# Design review: a minibinder against ClpS

The target was the ATP-dependent Clp protease adapter protein ClpS from Cyanobacteriota.

Target sequence: MSTAPTVTPERSNQTVRKTYPNYKVIVLNDDFNTFQHVAECLVKYIPGMTGDLAWDLTNQVHYEGQAIVWVGPQEPAELYHQQLRRAGLTMAPLEAA

Starting binder, 63 residues: NGEFDWERMFRIHRREYEAFQKRLKELAAQGASPAELRKARKKERRKEYEFFSREREKAKERQ

Every structure and binding outcome here came from prediction, not from measurement.

## Round 1: S53V and R56H

With S53V and R56H in the binder's second helix, the variant scored below its parent, the starting design, and was dropped. Binder R56 had formed salt bridges with target D52 and D56, while S53 only grazed target W55. The variant could not be placed reliably on ClpS. Histidine is shorter than arginine and mostly neutral, so lost charge pairing was a plausible cause, although the valine may have contributed.

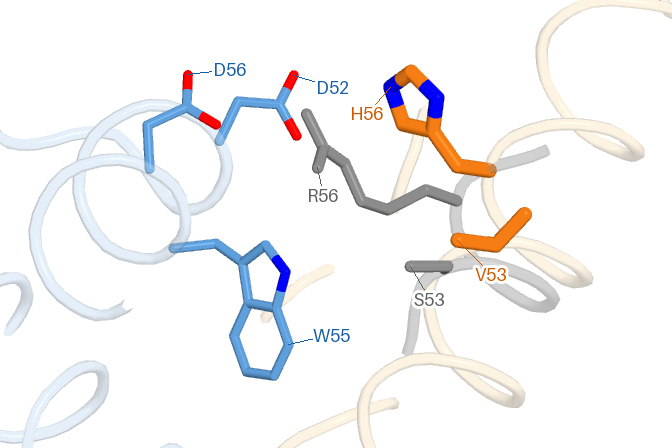
R56H and S53V near target D52, W55 and D56, with old side chains in gray, new ones in orange and target residues in blue. These views use one predicted model apiece and draw its polar contacts as dashes; the discussion ignores those that don't recur across predictions.

## Round 2: E48F and F52Y

The second-helix mutations E48F and F52Y weakened predicted binding and were not kept. Binder E48 had hydrogen-bonded to target T34 and to the backbone of F35 and Q36, where a target helix begins. A carboxylate suits the exposed amide groups at the start of a helix, and phenylalanine cannot replace those bonds. Binder F52 had rested against target Q36 and W55. With no dependable model of the new complex, the effect of its added hydroxyl remained unclear.

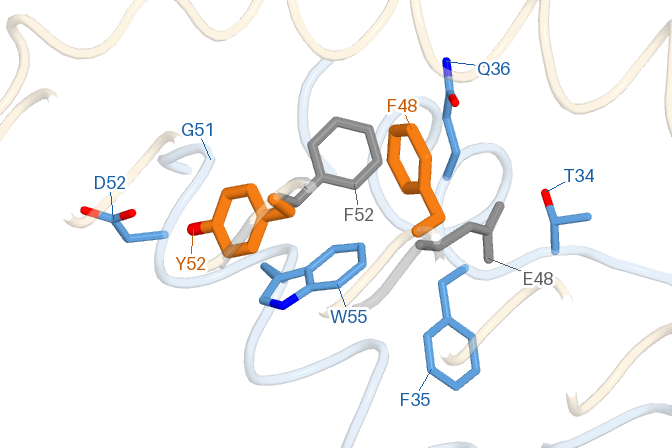
E48F and F52Y, overlaid on the parent's pose, with target T34, F35, Q36 and W55.

## Round 3: H13N

H13N, in the first helix, made the design more likely to bind, by the model, and gave a new parent. The histidine had both packed against target Q36 and hydrogen-bonded to it. Asparagine kept only the hydrogen bond, and binder R45 lost its bond to the backbone of target D30. A compact amide may fit better beside the glutamine, but the contacts alone did not explain the gain.

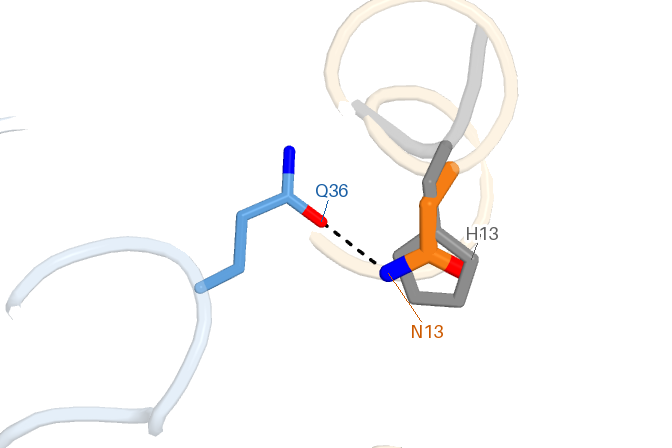
H13N beside target Q36.

## Round 4: Q30A and E44Y

The design carrying Q30A and E44Y was superior by the score, and both mutations went forward. Binder position 30, in the first helix, had no lasting contact before or after. In the second helix, E44 had only brushed target T34, whereas the tyrosine packed against it. Binder R45 also gained packing and a backbone hydrogen bond with target D31, while binder E48 lost its bond to target T34. Better coverage of the threonine by a ring was a reasonable explanation, though E44Y was not tested alone.

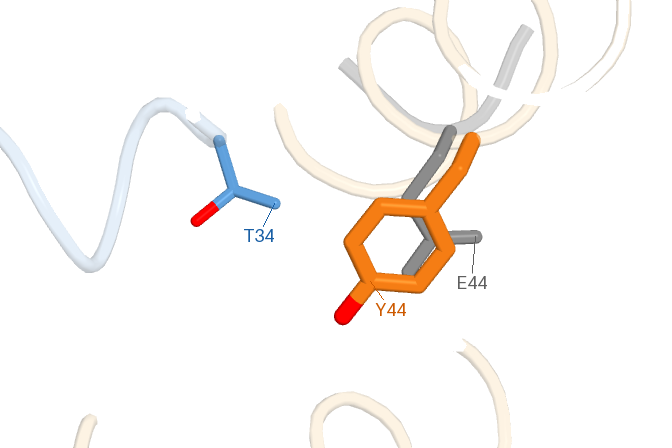
E44Y beside target T34.

## Round 5: W6D

After W6D, in the first helix, predicted binding was far weaker, and the parent stood. The tryptophan had lain against target G51, D52 and W55 and hydrogen-bonded to D52. The aspartate variant found no convincing position on the target. It probably suffered twice, by giving up a broad packing surface and by bringing a negative charge toward target D52.

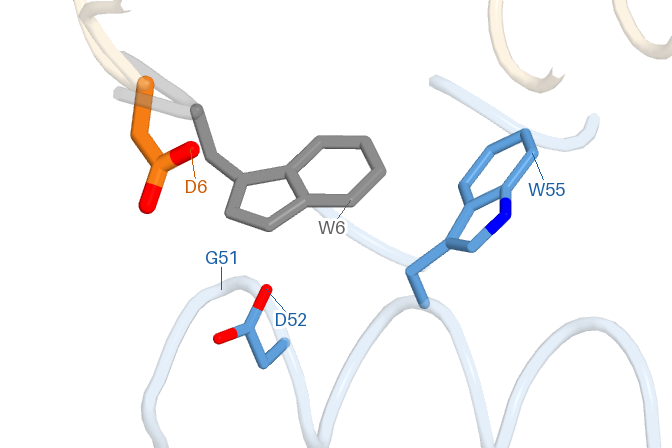
W6D, overlaid on the parent's pose, with target G51, D52 and W55.

## Round 6: N13S and Y49L

N13S and Y49L, one in each helix, together scored below the parent and were set aside. Serine preserved the hydrogen bond to target Q36. Binder Y49 had packed against target F35 and N59; leucine kept F35 but exchanged N59 for W55. Binder R45 gained a salt bridge to target D31, and binder R56 gained packing on target W55. The added contacts did not translate into a better score, and the cause of the decline remained uncertain.

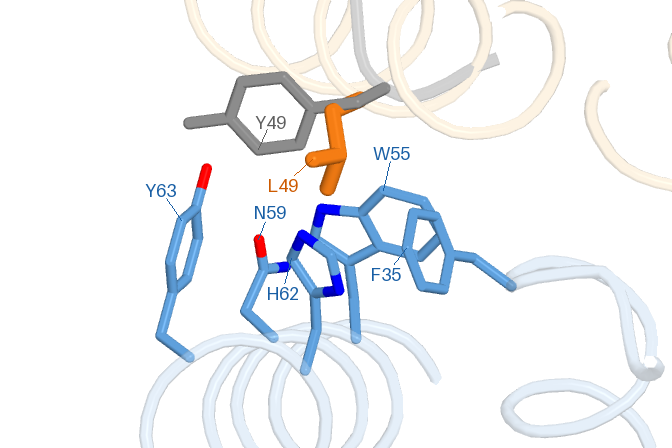
Y49L among target F35, W55, N59, H62 and Y63.

## Round 7: W6K and E48H

Combining W6K with E48H left the design much less likely to bind, by the model, so neither was retained. No trustworthy complex emerged. Lysine might have complemented target D52, but it lacked the ring that had covered target G51 and W55. Histidine was probably a poor substitute for the glutamate bonded to the backbone of target F35 and Q36. Either loss could have accounted for the result.

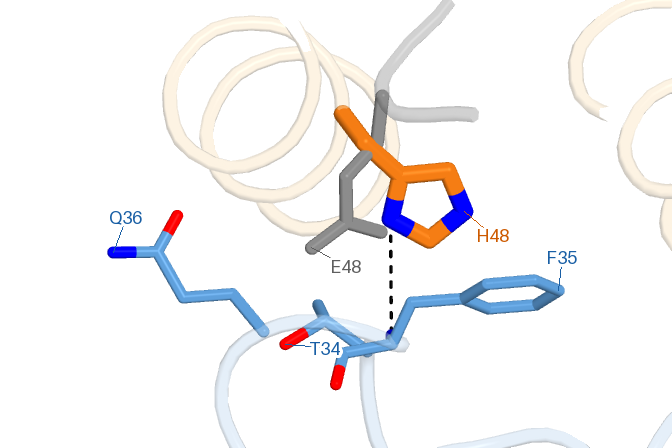
E48H with target T34, F35 and Q36.

## Round 8: Y17H and R45K

Predicted binding grew stronger with Y17H and R45K, and this variant became the parent. On the first helix, Y17 had simply packed against target T34; histidine added a hydrogen bond to it and also reached target Q36. On the second, R45 had bonded to the backbone of target D31 and packed against D31, T34 and F35. Lysine bonded instead to the backbone of target D30 and N33, staying against F35. Either new polar arrangement could have supplied the benefit.

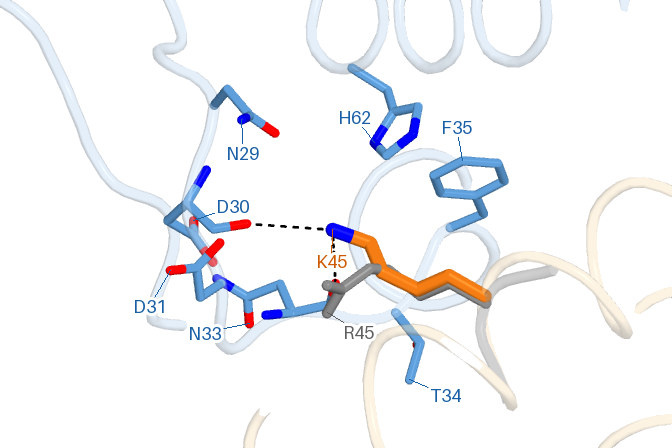
R45K with target N29, D30, D31, N33, T34, F35 and H62.

## Round 9: G2P

G2P, in the binder's N-terminal loop, scored about level with the parent and was not adopted. Neither glycine nor proline held a steady contact with ClpS, so stiffening this end of the chain appeared to matter little.

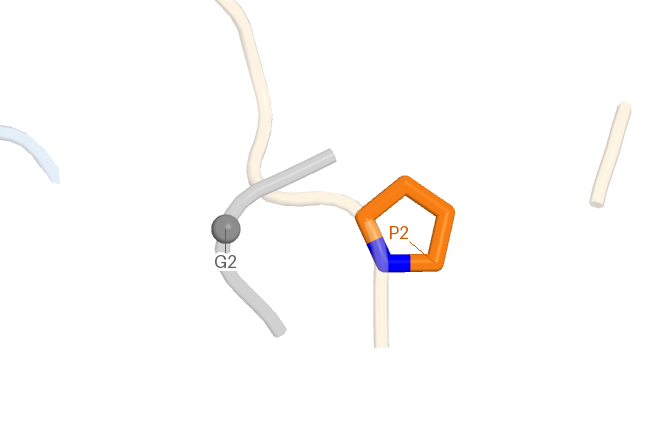
G2P, with the parent overlaid on the new pose and no target residue near enough to draw.

## Round 10: K45F and E48L

The second-helix pair K45F and E48L proved far inferior by the score and was discarded. In the parent, these side chains had hydrogen-bonded to the target backbone, K45 at D30 and N33, and E48 at F35 and Q36. The variant's placement was uncertain. Both positions had also packed against target F35, but hydrophobic replacements presumably could not compensate for leaving those backbone groups without partners.

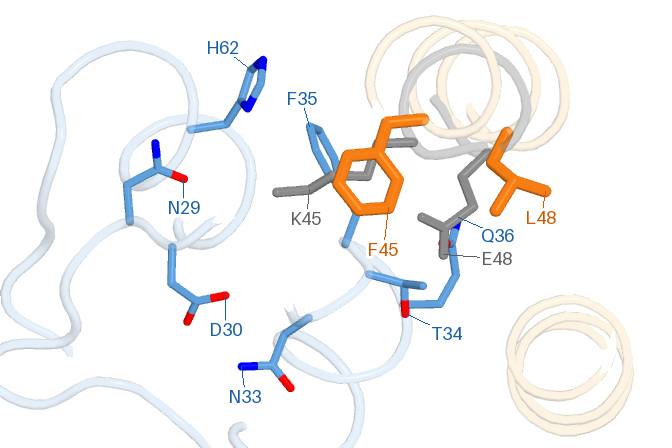
K45F and E48L with target D30, N33, T34, F35 and Q36.

## Round 11: F4L and F52L

F4L and F52L put the design far below the parent in score, and neither went forward. Binder F4, in the N-terminal loop, had made only glancing contact with target D52, whereas binder F52 had packed against target Q36 and W55. That made the loss of the ring at position 52 the likelier cause, although there was no reliable structure of the variant to check.

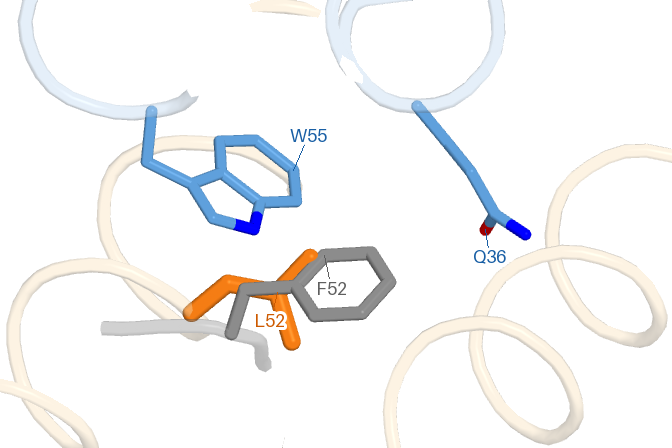
F52L beside target Q36 and W55.

## Round 12: A28E and K42L

With A28E and K42L, the model rated the design more likely to bind, and it replaced the parent. Binder position 28, in the first helix, stayed clear of the target. In the second helix, K42 had made no steady contact, and leucine just reached target H62. Binder K45 meanwhile lost its bond to the backbone of target N33. These small shifts did not explain the improvement; an effect on the binder's own helices or overall charge was possible.

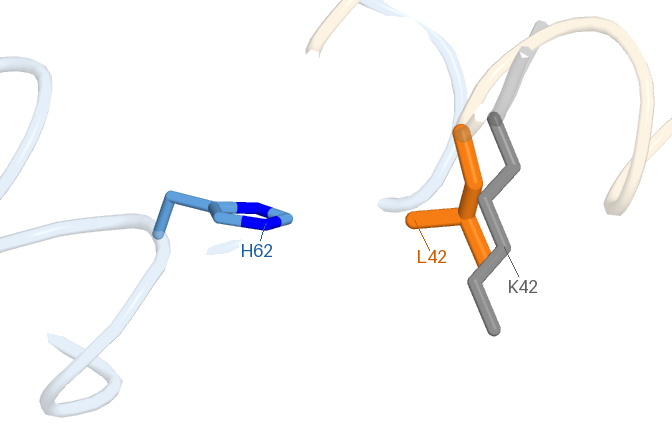
K42L near target H62.

## Round 13: F10M and H17Y

The first-helix mutations F10M and H17Y made predicted binding much weaker and were rejected. Methionine kept the backbone hydrogen bond with target Q36 and the packing on Q36 and E40, but lost the phenylalanine's contact with target A39. Restoring tyrosine at binder position 17 removed the hydrogen bond to target T34 and that position's packing on Q36.

Elsewhere, binder F20 left target T34 and binder R41 lost its bond to the backbone of target D31, although binder K45 regained its bond to target N33. The pattern suggested a poorer seating of the first helix, to which both mutations may have contributed.

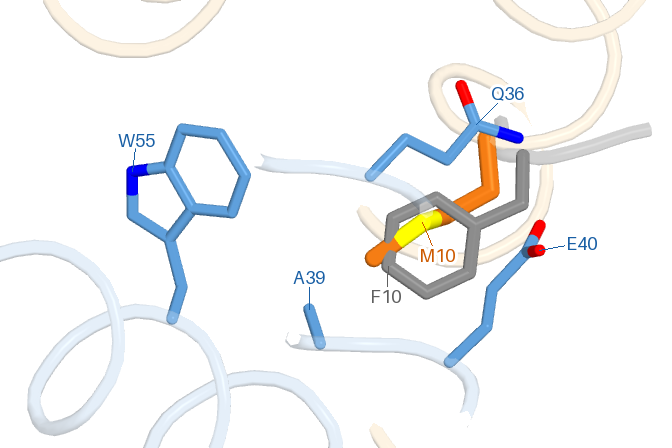
F10M with target Q36, A39, E40 and W55.

## Round 14: M9A and H17E

M9A and H17E, both in the first helix, scored above the parent and were carried forward. Binder position 9 had no stable contact in either form. Glutamate preserved the histidine's hydrogen bond to target T34 and its packing on T34 and Q36, while sitting close to the like charge of target E40. It may have been a better acceptor for the threonine hydroxyl, enough to offset that repulsion, but an indirect benefit from the alanine could not be excluded.

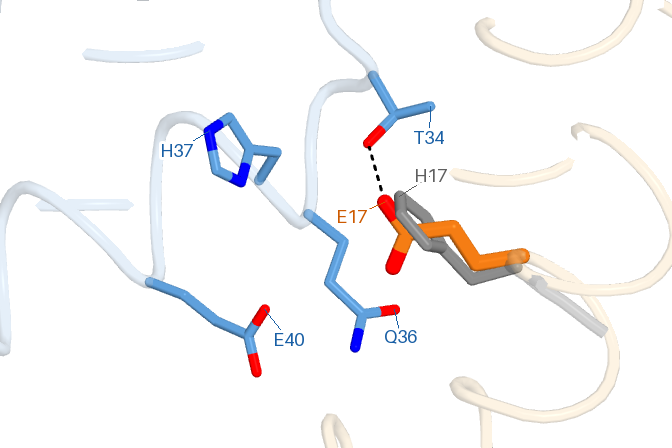
H17E with target T34, Q36, H37 and E40.

## Round 15: L42H and F52L

The variant with L42H and F52L in the second helix was far inferior by the score, leaving the parent in place. Histidine gained a hydrogen bond to target D31. Leucine at position 52 still met target W55 but no longer Q36, and binder E17 also lost its packing on that glutamine. New contacts from binder K45 to target N33, and from binder Y49 to target F35 and W55, did not rescue the design. As in round 11, suspicion fell on F52L, here with signs that it left target Q36 less enclosed.

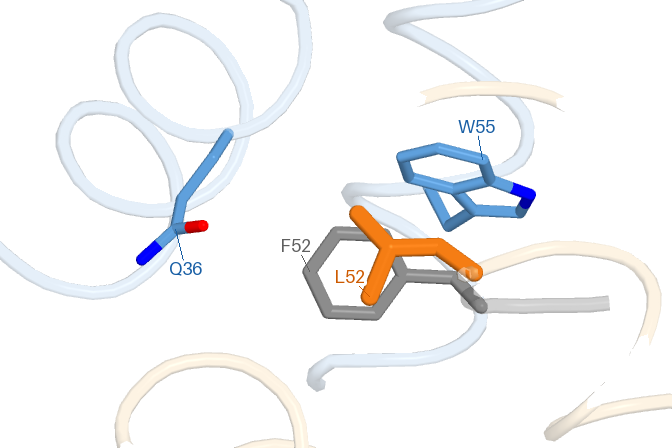
F52L with target Q36 and W55.

## Round 16: N13M and E48M

By the model, N13M with E48M was much less likely to bind, and the pair was dropped. Binder N13 had hydrogen-bonded to target Q36, and binder E48 to the backbone of target F35 and Q36. The prediction gave no credible arrangement for the variant. Methionine offers reach and flexibility but little hydrogen bonding, which probably made it unsuitable at one or both sites.

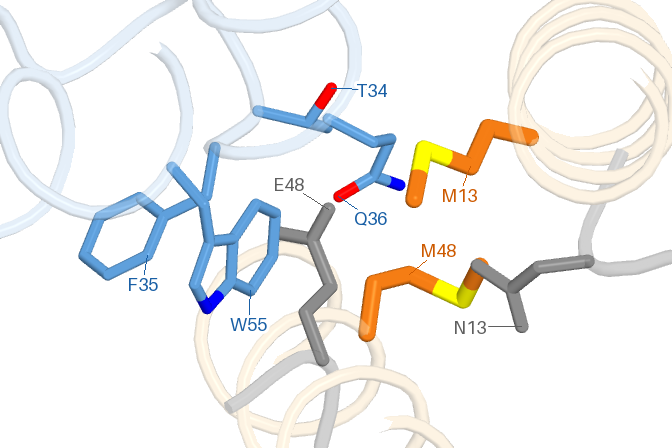
E48M and N13M with target T34, F35, Q36 and W55.

## Round 17: F10K and F20I

Predicted binding fell sharply with F10K and F20I in the first helix, so the parent was retained. Binder F10 had covered target Q36, A39 and E40, and binder F20 had rested on target T34. The new complex was too uncertain to interpret. Lysine could in principle pair with target E40, but any such attraction apparently failed to make up for replacing both aromatic rings.

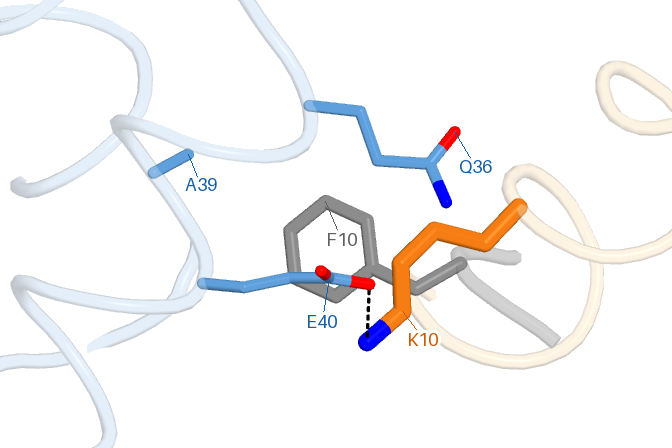
F10K with target Q36, A39 and E40.

## Round 18: F10Y and N13L

F10Y and N13L, a turn apart on the first helix, scored far below the parent and were not kept. Tyrosine still packed against target Q36 and E40 but lost A39 and the backbone hydrogen bond with Q36. Leucine gave up the asparagine's bond and only skimmed target Q36. Binder E17 drew away from target Q36 and E40, and binder F20 from target T34. A looser hold on the glutamine was a likely cause, though it could not be assigned to one mutation.

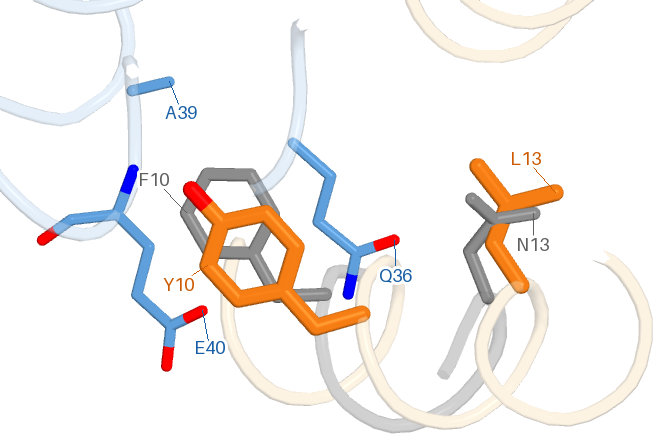
F10Y and N13L with target Q36, A39 and E40.

## Round 19: N13D and F52I

Together, N13D and F52I were inferior to the parent by the score and were left out. Aspartate touched target Q36 without hydrogen-bonding to it, and isoleucine kept target W55 but lost Q36. Binder F10 lost its backbone bond with target Q36, while binder E17 lost both its packing there and its bond to target T34. Binder F10 and Y49 gained packing on target W55 and F35, respectively, which seemed insufficient to replace the network around the glutamine.

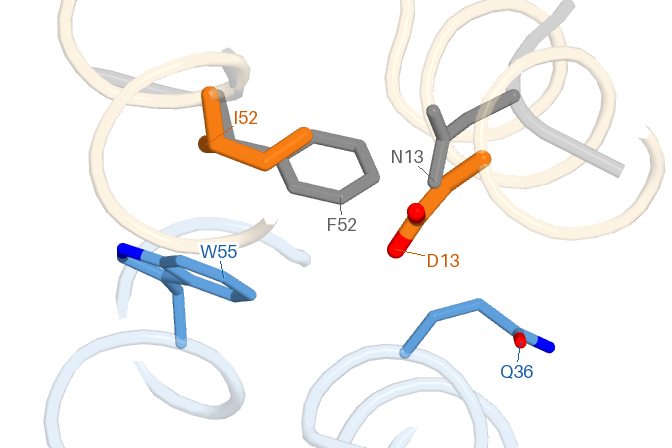
F52I and N13D with target Q36 and W55.

## The final design

The best design was the one from round 14. It scored far above the start, had a confidently predicted interface, and carried M9A, H13N, Y17E, A28E, Q30A, K42L, E44Y and R45K.

Final sequence: NGEFDWERAFRINRREEEAFQKRLKELEAAGASPAELRKARLKYKRKEYEFFSREREKAKERQ

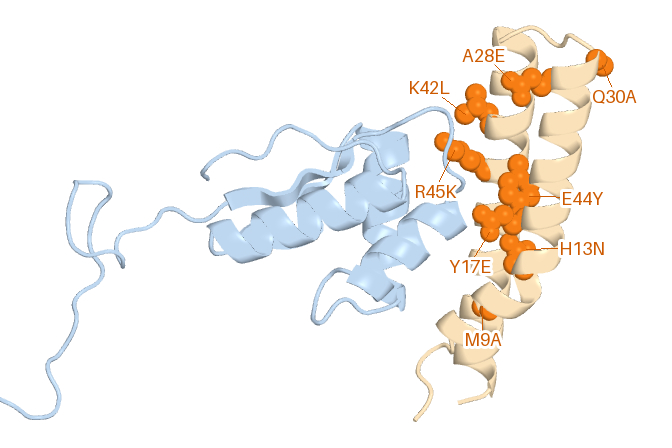
The final complex, with the target in pale blue, the binder in pale orange and side chains that differ from the start as orange spheres.

## What the predictions favored

The predictions favored aromatic packing around a polar center at target T34 and Q36. Binder W6 covered target G51, D52 and W55, binder F10 lay across target Q36, A39 and E40, and binder F52 spanned target Q36 and W55. Every variant that replaced one of these scored lower, although only W6 was tested alone. Binder F20 and Y44 added rings against target T34.

At the center, the preferred binder residues were a small neutral amide at position 13, a hydrogen-bond partner for target T34 at position 17, and glutamate at position 48 to meet the backbone of target F35 and Q36. Around it, positive side chains suited the acidic surface: binder R14 paired with target E40, R38 with target D31, and R56 with target D52 and D56, while binder K45 bonded to the backbone of target D30. Binder R14 and R38 were never varied, so their importance was inferred from contacts alone.

The results argued against charged residues at binder positions 6 and 10, aliphatic ones at 52, and hydrophobic ones at 13 or 48, with the caution that most of this evidence came from paired mutations. Extra contacts elsewhere did not make up for a disrupted network around target Q36, which the predictions favored keeping both hydrogen-bonded and enclosed by rings.